The target was cytochrome b pre-mRNA-processing protein 3 from Limimonas halophila.

Target sequence: MLGRMFRRKQPEADMARALYDRVVEQARAPVFYRDLGVPDTLDGRFDAIVLHATLVIRRLQRAANPLAERGQALFDTLVDDMDRSLREMGAGDLGVAPRVKRMAQGFYGRFDAYGRALDGEGDLCDALARNLYGTVATPDPRALELMAAYVRREAERLDSMPDDAFQGTAQVFGDPPAVGAEVGGAVD

Starting nanobody sequence: QVQLVETGGGLVQAGGSLRLSCAASGNIPLIYSMGWYRQAPGKQRELVAAIGLFGATKYADSVQGRFTISRDNAKNAVYLQMNSLTPEDTAVYFCNAKERVTSSSRGGYDYWGQGTQVTVSS

Computed backbone of the complex, before any changes:
């Protein structure tokens, strides 16, 4: 009990970590890579995490405090996770900090692009092509449409959830896109 | 080096409104929080309002419901709409920006503007 009293921001960090784990868990669903053409690379896996984190942060910003503040904490958790991952892959201290800074700035750009598209101020397929499939020369149009439908479905699902759904360890996303969709794998 | 420039201060009658603006310039890092602080003569500087990179806001109790903070991340700018002003709001208002430093800092760096005077007459 006393240990928690000395770490005043530990409850927010614990909740942000749990929510971040749910984001990563969802973003790792094999269907995105196997069937929907997300590159199974460091960049592609990061971009999938950013997409899902964006959906959660966007929802949290519409909530009453203190839940609204958790979006910032979730972002901080993501940045810390990237820092740790780069170090575990053998990047030196001098190489980690600039790369983490660029990835964090890239996160905000993606967050803004997806948010504007979901608000009707841009084309969601376009945002996905640039920000999820950015290393794919010619993303499959059907994969883009299915991803856009999934992203809109999950944005609506998150909007409909009560605030207390975000305070536990339960998954907040619905099922990943249906397995067996004919996208991404046959184009070339 | 980040430089913050405040505008919009001045003299206003009680019950009136002012809009403060602050824009960052120079070699701008990723700024995760912007906000407004104020300092009245003989008092310590106090938080008025803050807004995070993702839009979450925080207000001092004394201004809740009367003041609204907003942010334009593309312009690296923050705004404070101040309504229903009272003489107790008279102070120098300072823009603040907090830099995110990811790998070696616990709180990052703070940047401050030079301040703009707000005077509310009765």
């Amino acid at each position: 009990m006393l240990g928690r009293m000395f770490r005043r921001k530990q409850p927010e960090a614990d909740m942000a970590r749990a929510l971040y784990d749910r984001v990563v868990e969802q973003a790792r669903a094999p269907v995105f890579y196997r069937d929907l053409g997300v590159p199974d690379t460091l960049d592609g896996r990061f971009d999938a995490i950013v997409l899902h984190a964006t959906l959660v942060i966007r929802r949290l910003q519409r909530a009453a405090n203190p839940l609204a503040e958790r979006g910032q904490a979730l972002f901080d958790t993501l940045v810390d996770d990237m820092d740790r991952s780069l170090r575990e892959m053998g990047a030196g201290d001098l190489g980690v900090a600039p790369r983490v800074k660029r990835m964090a700035q890239g996160f905000y750009g993606r967050f803004d692009a997806y948010g504007r598209a979901l608000d009707g101020e841009g084309d969601l397929c376009d945002a996905l092509a640039r920000n999820l499939y950015g290393t794919v020369a010619t993303p499959d149009p059907r994969a883009l449409e299915l991803m856009a439908a999934y992203v809109r479905r999950e944005a609506e699902r998150l909007d409909s959830m009560p605030d207390d759904a975000f305070q536990g360890t339960a998954q907040v996303f619905g099922d990943p896109p249906a397995v067996g969709a004919e996208v991404g794998g046959a184009v070339d | 080096q980040v430089q913050l420039v405040e505008t919009g201060g001045g003299l206003v009658q009680a019950g009136g409104s002012l809009r403060l603006s602050c824009a960052a310039s120079g070699n701008i890092p990723l700024i995760y929080s912007m906000g407004w602080y104020r300092q009245a003569p003989g008092k310590q500087r106090e938080l008025v309002a803050a807004i995070g990179l993702f839009g979450a806001t925080k207000y001092a109790d004394s201004v809740q419901g009367r003041f609204t903070i907003s942010r334009d991340n593309a312009k690296n700018a923050v705004y404070l709409q101040m309504n229903s002003l009272t003489p107790e709001d008279t102070a120098v208002y300072f823009c603040n920006a907090k830099e995110r430093v990811t790998s070696s800092s616990r709180g990052g760096y703070d940047y401050w503007g030079q301040g703009t005077q707000v005077t509310v007459s009765s």

All structures and binding effects described here came from computation, not experiment.

The first candidate combined L30N in the binder's CDR1 with R100W in CDR3. L30 had rested on target F75 and A104, while R100 lay against target V79 and formed salt bridges with D76 and D80. Introducing the pair gave looser predicted binding. No reliable pose emerged, and losing either hydrophobic contact or charge pairing could have been responsible.

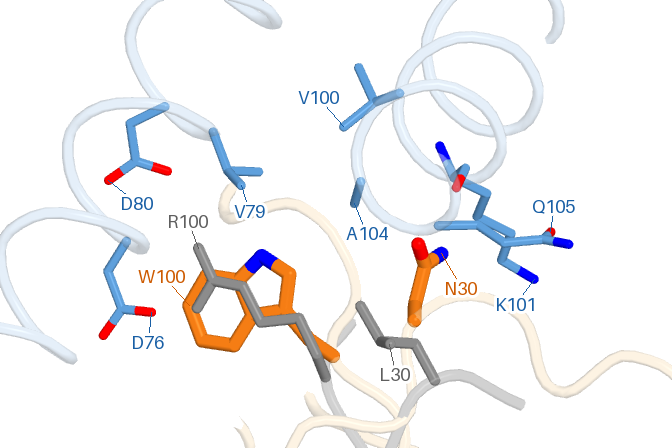
Binder L30N and R100W, old side chains gray and new ones orange, with target residues including D76, D80 and A104 in blue. Throughout, dashed lines are the polar contacts of just the one model drawn; the discussion ignores those that don't recur across predictions.

The next candidate paired L30N with L53F in CDR2, where L53 had touched target F75 and Y108 and made a backbone hydrogen bond to Q72. After these mutations, the computed affinity was lower. The binder could not be placed with confidence, and with both leucines replaced, neither change could be singled out.

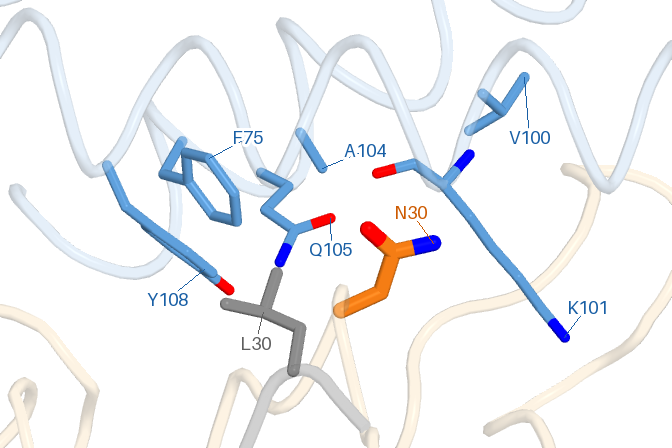
Binder L30N beside target F75, A104 and Y108.

F54M changed a CDR2 ring that sat among target I57, Q61, Q72, F75, F107 and F111. Upon this mutation, the complex was predicted to form less readily. Its geometry was uncertain, but a flexible methionine probably filled this largely hydrophobic pocket less well than a rigid ring.

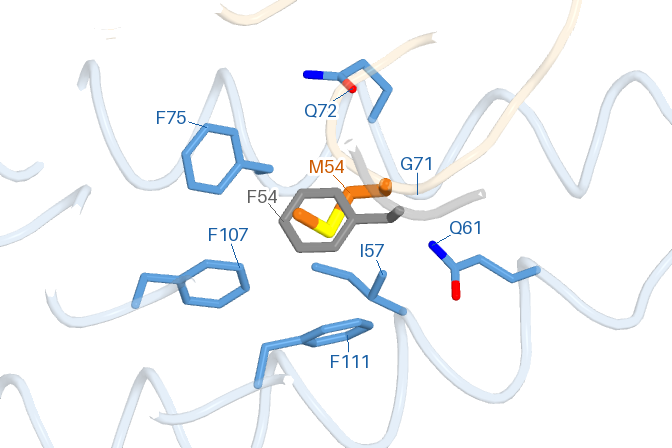
Binder F54M among target I57, F75, F107 and F111.

L53I and R100S altered the leucine lying on target F75 and Y108 and the arginine paired with target D76 and D80. In the predictions, this candidate came out behind the working design, still the starting sequence. There was no dependable pose, although serine could not have replaced the salt bridges.

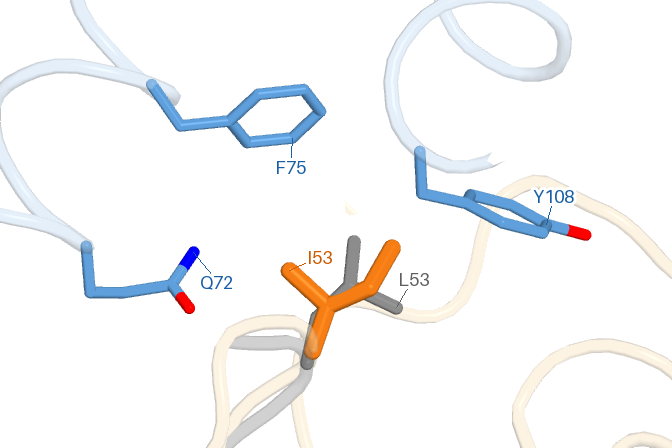
Binder L53I near target Q72, F75 and Y108.

G107D replaced a CDR3 glycine that had no consistent contact with the target. Introducing it gave tighter predicted binding, and this became the working design. The aspartate found no regular partner either, but binder E99 gained a salt bridge to target K101, while binder L53 lost contact with target F75. The benefit may have been indirect, through the shape of the loop.

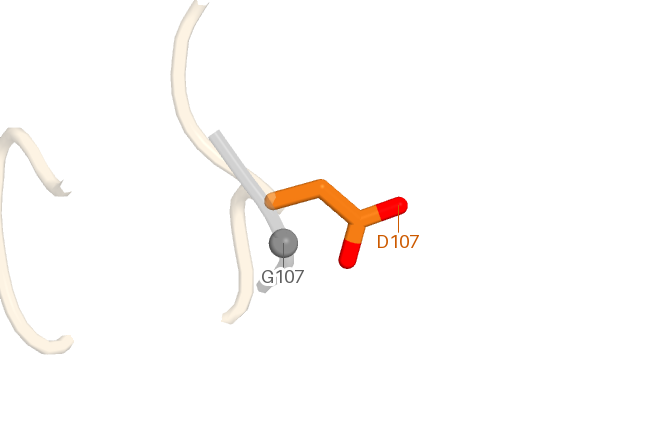
Binder G107D, with no target residue close enough to draw.

G52Y in CDR2 came with S103R in CDR3. The glycine had grazed target Q72, and the serine had hydrogen-bonded to target D83. After both mutations, the modelled affinity was higher, and both were carried forward. Y52 packed against target Q72, whereas R103 had no settled contact. The added aromatic surface was a plausible cause, though it was not tested alone.

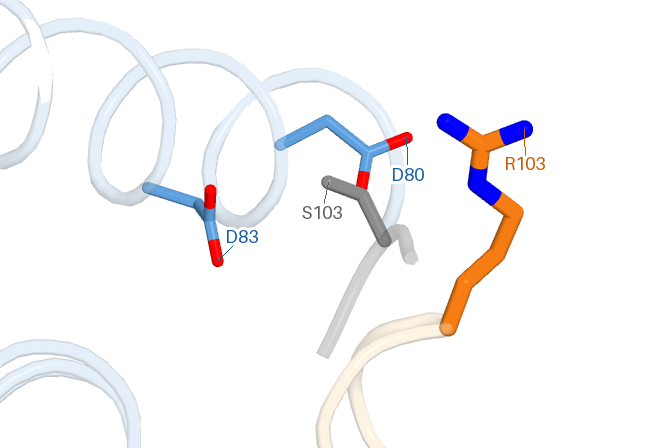
Binder S103R near target D80 and D83.

Y32D and S104R followed. In CDR1, Y32 had leaned on target Q72 and D76 and hydrogen-bonded to the latter, while binder S104 had no stable partner. With these mutations, the complex was expected to form less readily. R104 remained unengaged, and D32 put a negative charge beside target D76, probably trading a favorable contact for repulsion.

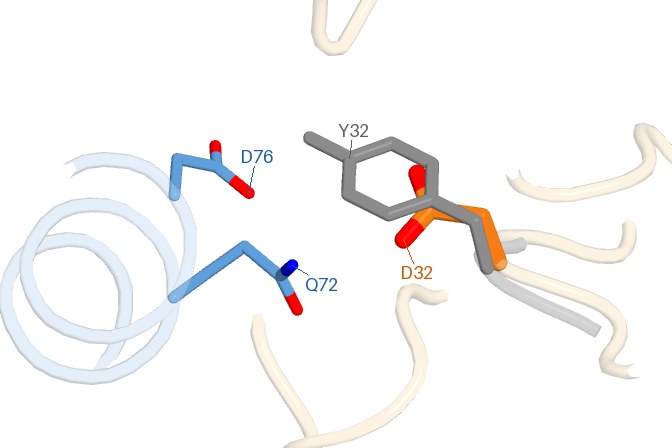
Binder Y32D beside target Q72 and D76.

Another candidate joined L30F to A56Y in CDR2. L30 by then touched target A104, Q105 and Y108, and A56 touched target E69. The pair was predicted to be about level with the working design and was not kept. Y56 spread across target A68, E69 and Q72, but F30 no longer reached Y108. Binder Y32 also lost its packing against target D76, and binder F54 its backbone hydrogen bonds to target Q61 and Q72. Gains and losses may have cancelled.

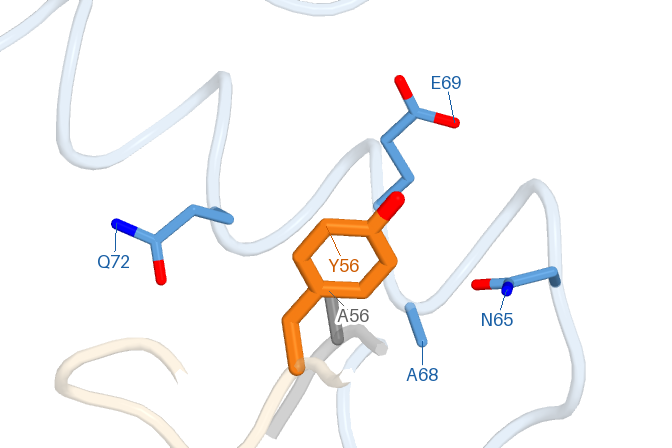
Binder A56Y with target A68, E69 and Q72.

L53G and F54Y changed two neighbors that shared target F75 and Y108, with F54 also reaching target I57, F107 and F111. Introducing them gave far looser predicted binding, with no trustworthy pose. Removing the leucine side chain and bringing a hydroxyl into a hydrophobic pocket could each have been costly.

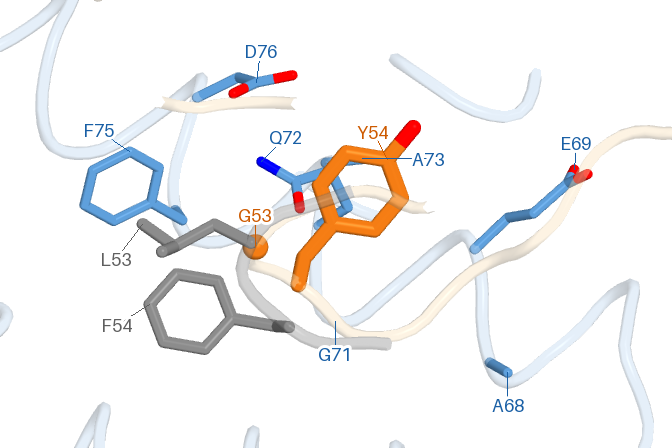
Binder L53G and F54Y laid onto the earlier design's pose, near target Q72, F75 and D76.

Y52I and A56T replaced residues resting on target Q72 and E69, respectively. Afterward, the computed affinity was lower. I52 still touched Q72, and T56 added contact with target A68 and a hydrogen bond to E69. However, the binder shifted: its N27, I28 and L30 engaged target K101, while L30 left target Q105 and Y32 left target D76. The new contacts apparently did not repay those losses.

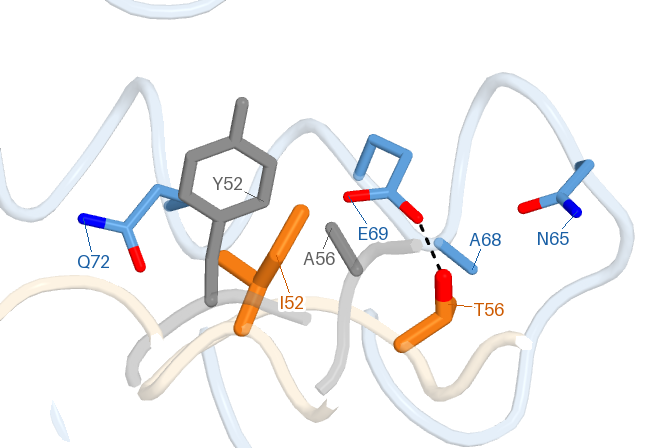
Binder Y52I and A56T near target A68, E69 and Q72.

Y52G removed the ring lying on target Q72, and the accompanying G55D changed a CDR2 glycine with no persistent contact. Upon these mutations, the complex was predicted to form far less readily. G52 only brushed Q72, and D55 scarcely reached target Q61. This fitted a useful role for the tyrosine, but the loop may also have needed glycine's flexibility at position 55.

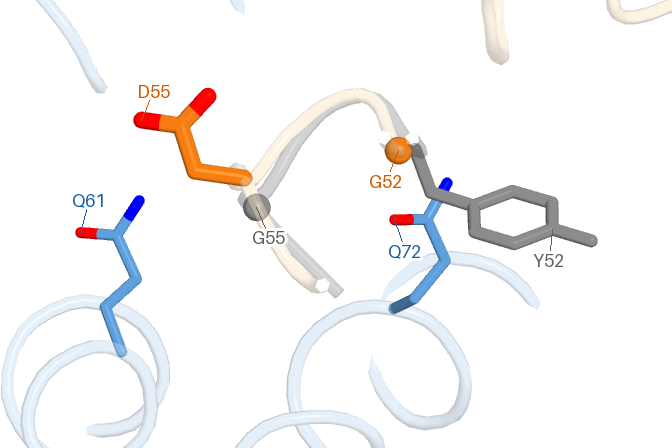
Binder Y52G and G55D with target Q61 and Q72.

F54L put a smaller side chain in place of the ring surrounded by target I57, Q72, F75, F107, Y108 and F111. The prediction placed it far behind the working design. Leucine kept the hydrophobic partners but lost Q72, including the backbone hydrogen bond. The pose moved and, despite some new contacts, lost others with target E69 and Q105 and the salt bridge to K101. The ring's size and shape seemed to matter beyond hydrophobicity alone.

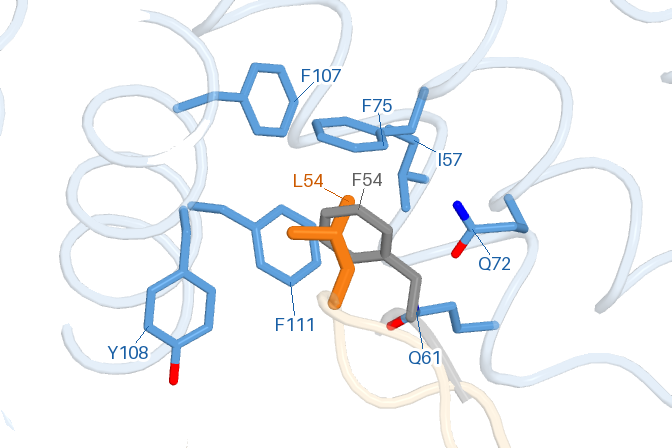
Binder F54L among target I57, Q72, F75, F107, Y108 and F111.

T57P changed a CDR2 threonine that only skimmed target N65 and E69. Introducing it gave much looser modelled binding. Proline held no lasting contact, and the binder shifted, gaining a salt bridge from its K58 to target E69 while its A56 left E69 and its L30 left target Q105. Proline restricts the backbone and lacks an amide hydrogen, so it may have distorted CDR2.

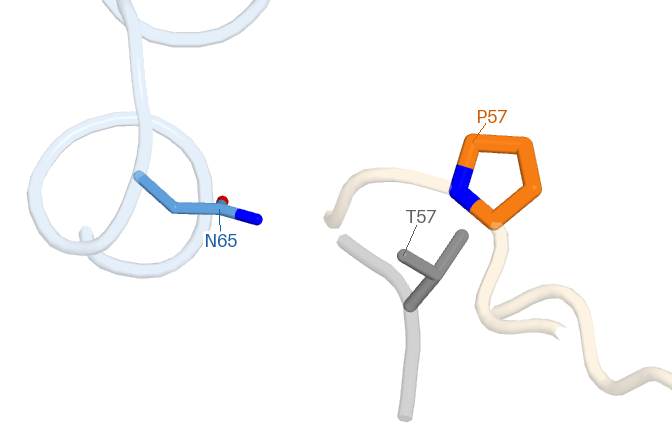
Binder T57P near target N65.

L53I was then tried alone, at the leucine touching target F75 and Y108. After this mutation, the predicted affinity was lower. I53 kept target Y108 and the backbone hydrogen bond to Q72 but lost F75. Elsewhere, binder A56 reached target A68, and binder R103 approached the similarly charged target R84. Branching nearer the backbone probably suited this aromatic surface less well.

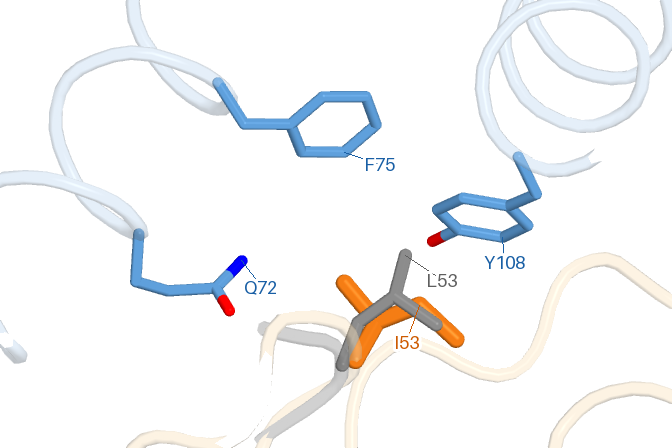
Binder L53I beside target Q72, F75 and Y108.

K98N and E99D changed adjacent CDR3 residues. K98 had no regular target partner, and E99 formed the salt bridge with target K101. Upon these mutations, the complex was predicted to form far more readily, and both were kept. D99 preserved the bridge, and N98 lightly touched target L2. In a shifted pose, binder A50, Y52 and V101 gained contacts with target L2, M5 and A104, respectively. A shorter acid, removal of the lysine, or both may have reseated the loop.

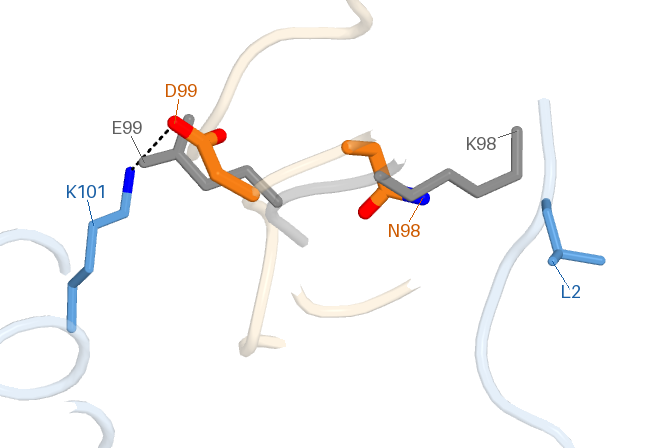
Binder K98N and E99D with target L2 and K101.

That candidate was the best overall, carrying G52Y, K98N, E99D, S103R and G107D. It was predicted to bind far better than the starting nanobody, with a confidently modelled interface.

Final sequence: QVQLVETGGGLVQAGGSLRLSCAASGNIPLIYSMGWYRQAPGKQRELVAAIYLFGATKYADSVQGRFTISRDNAKNAVYLQMNSLTPEDTAVYFCNANDRVTRSSRDGYDYWGQGTQVTVSS

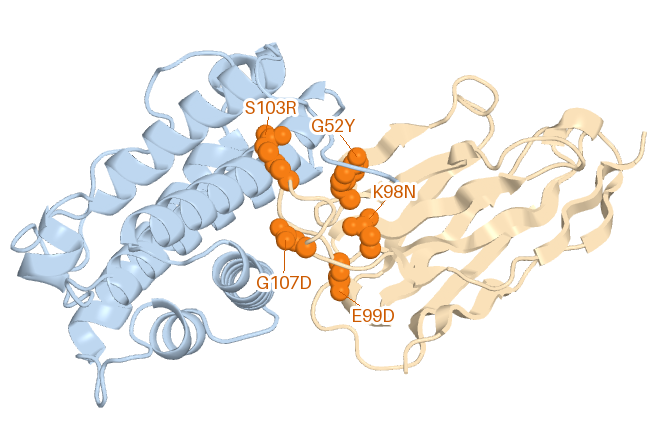
The whole final complex, with the target pale blue, the binder pale orange and side chains that differ from the start as orange spheres.

The predictions favored a binder anchored by CDR2, with phenylalanine at 54 in the pocket formed by target I57, F75, F107, Y108 and F111, and leucine at 53 against F75 and Y108. Even conservative single replacements at these two positions were unfavorable. With evidence only from paired mutations, the predictions also favored tyrosine at binder 52 against target Q72 and the N-terminal residues, tyrosine at 32 hydrogen-bonding to target D76, and a hydrophobic side chain at 30 near target A104.

In CDR3, they favored aspartate at 107, and asparagine at 98 together with aspartate at 99 facing target K101. Binder R103 ended up paired with target D80 but close to the positive R4 and R8, so its own value remained uncertain. The changes to avoid were proline at binder 57 and, less certainly, an acid at 32 or the loss of Y52 combined with an acid at 55.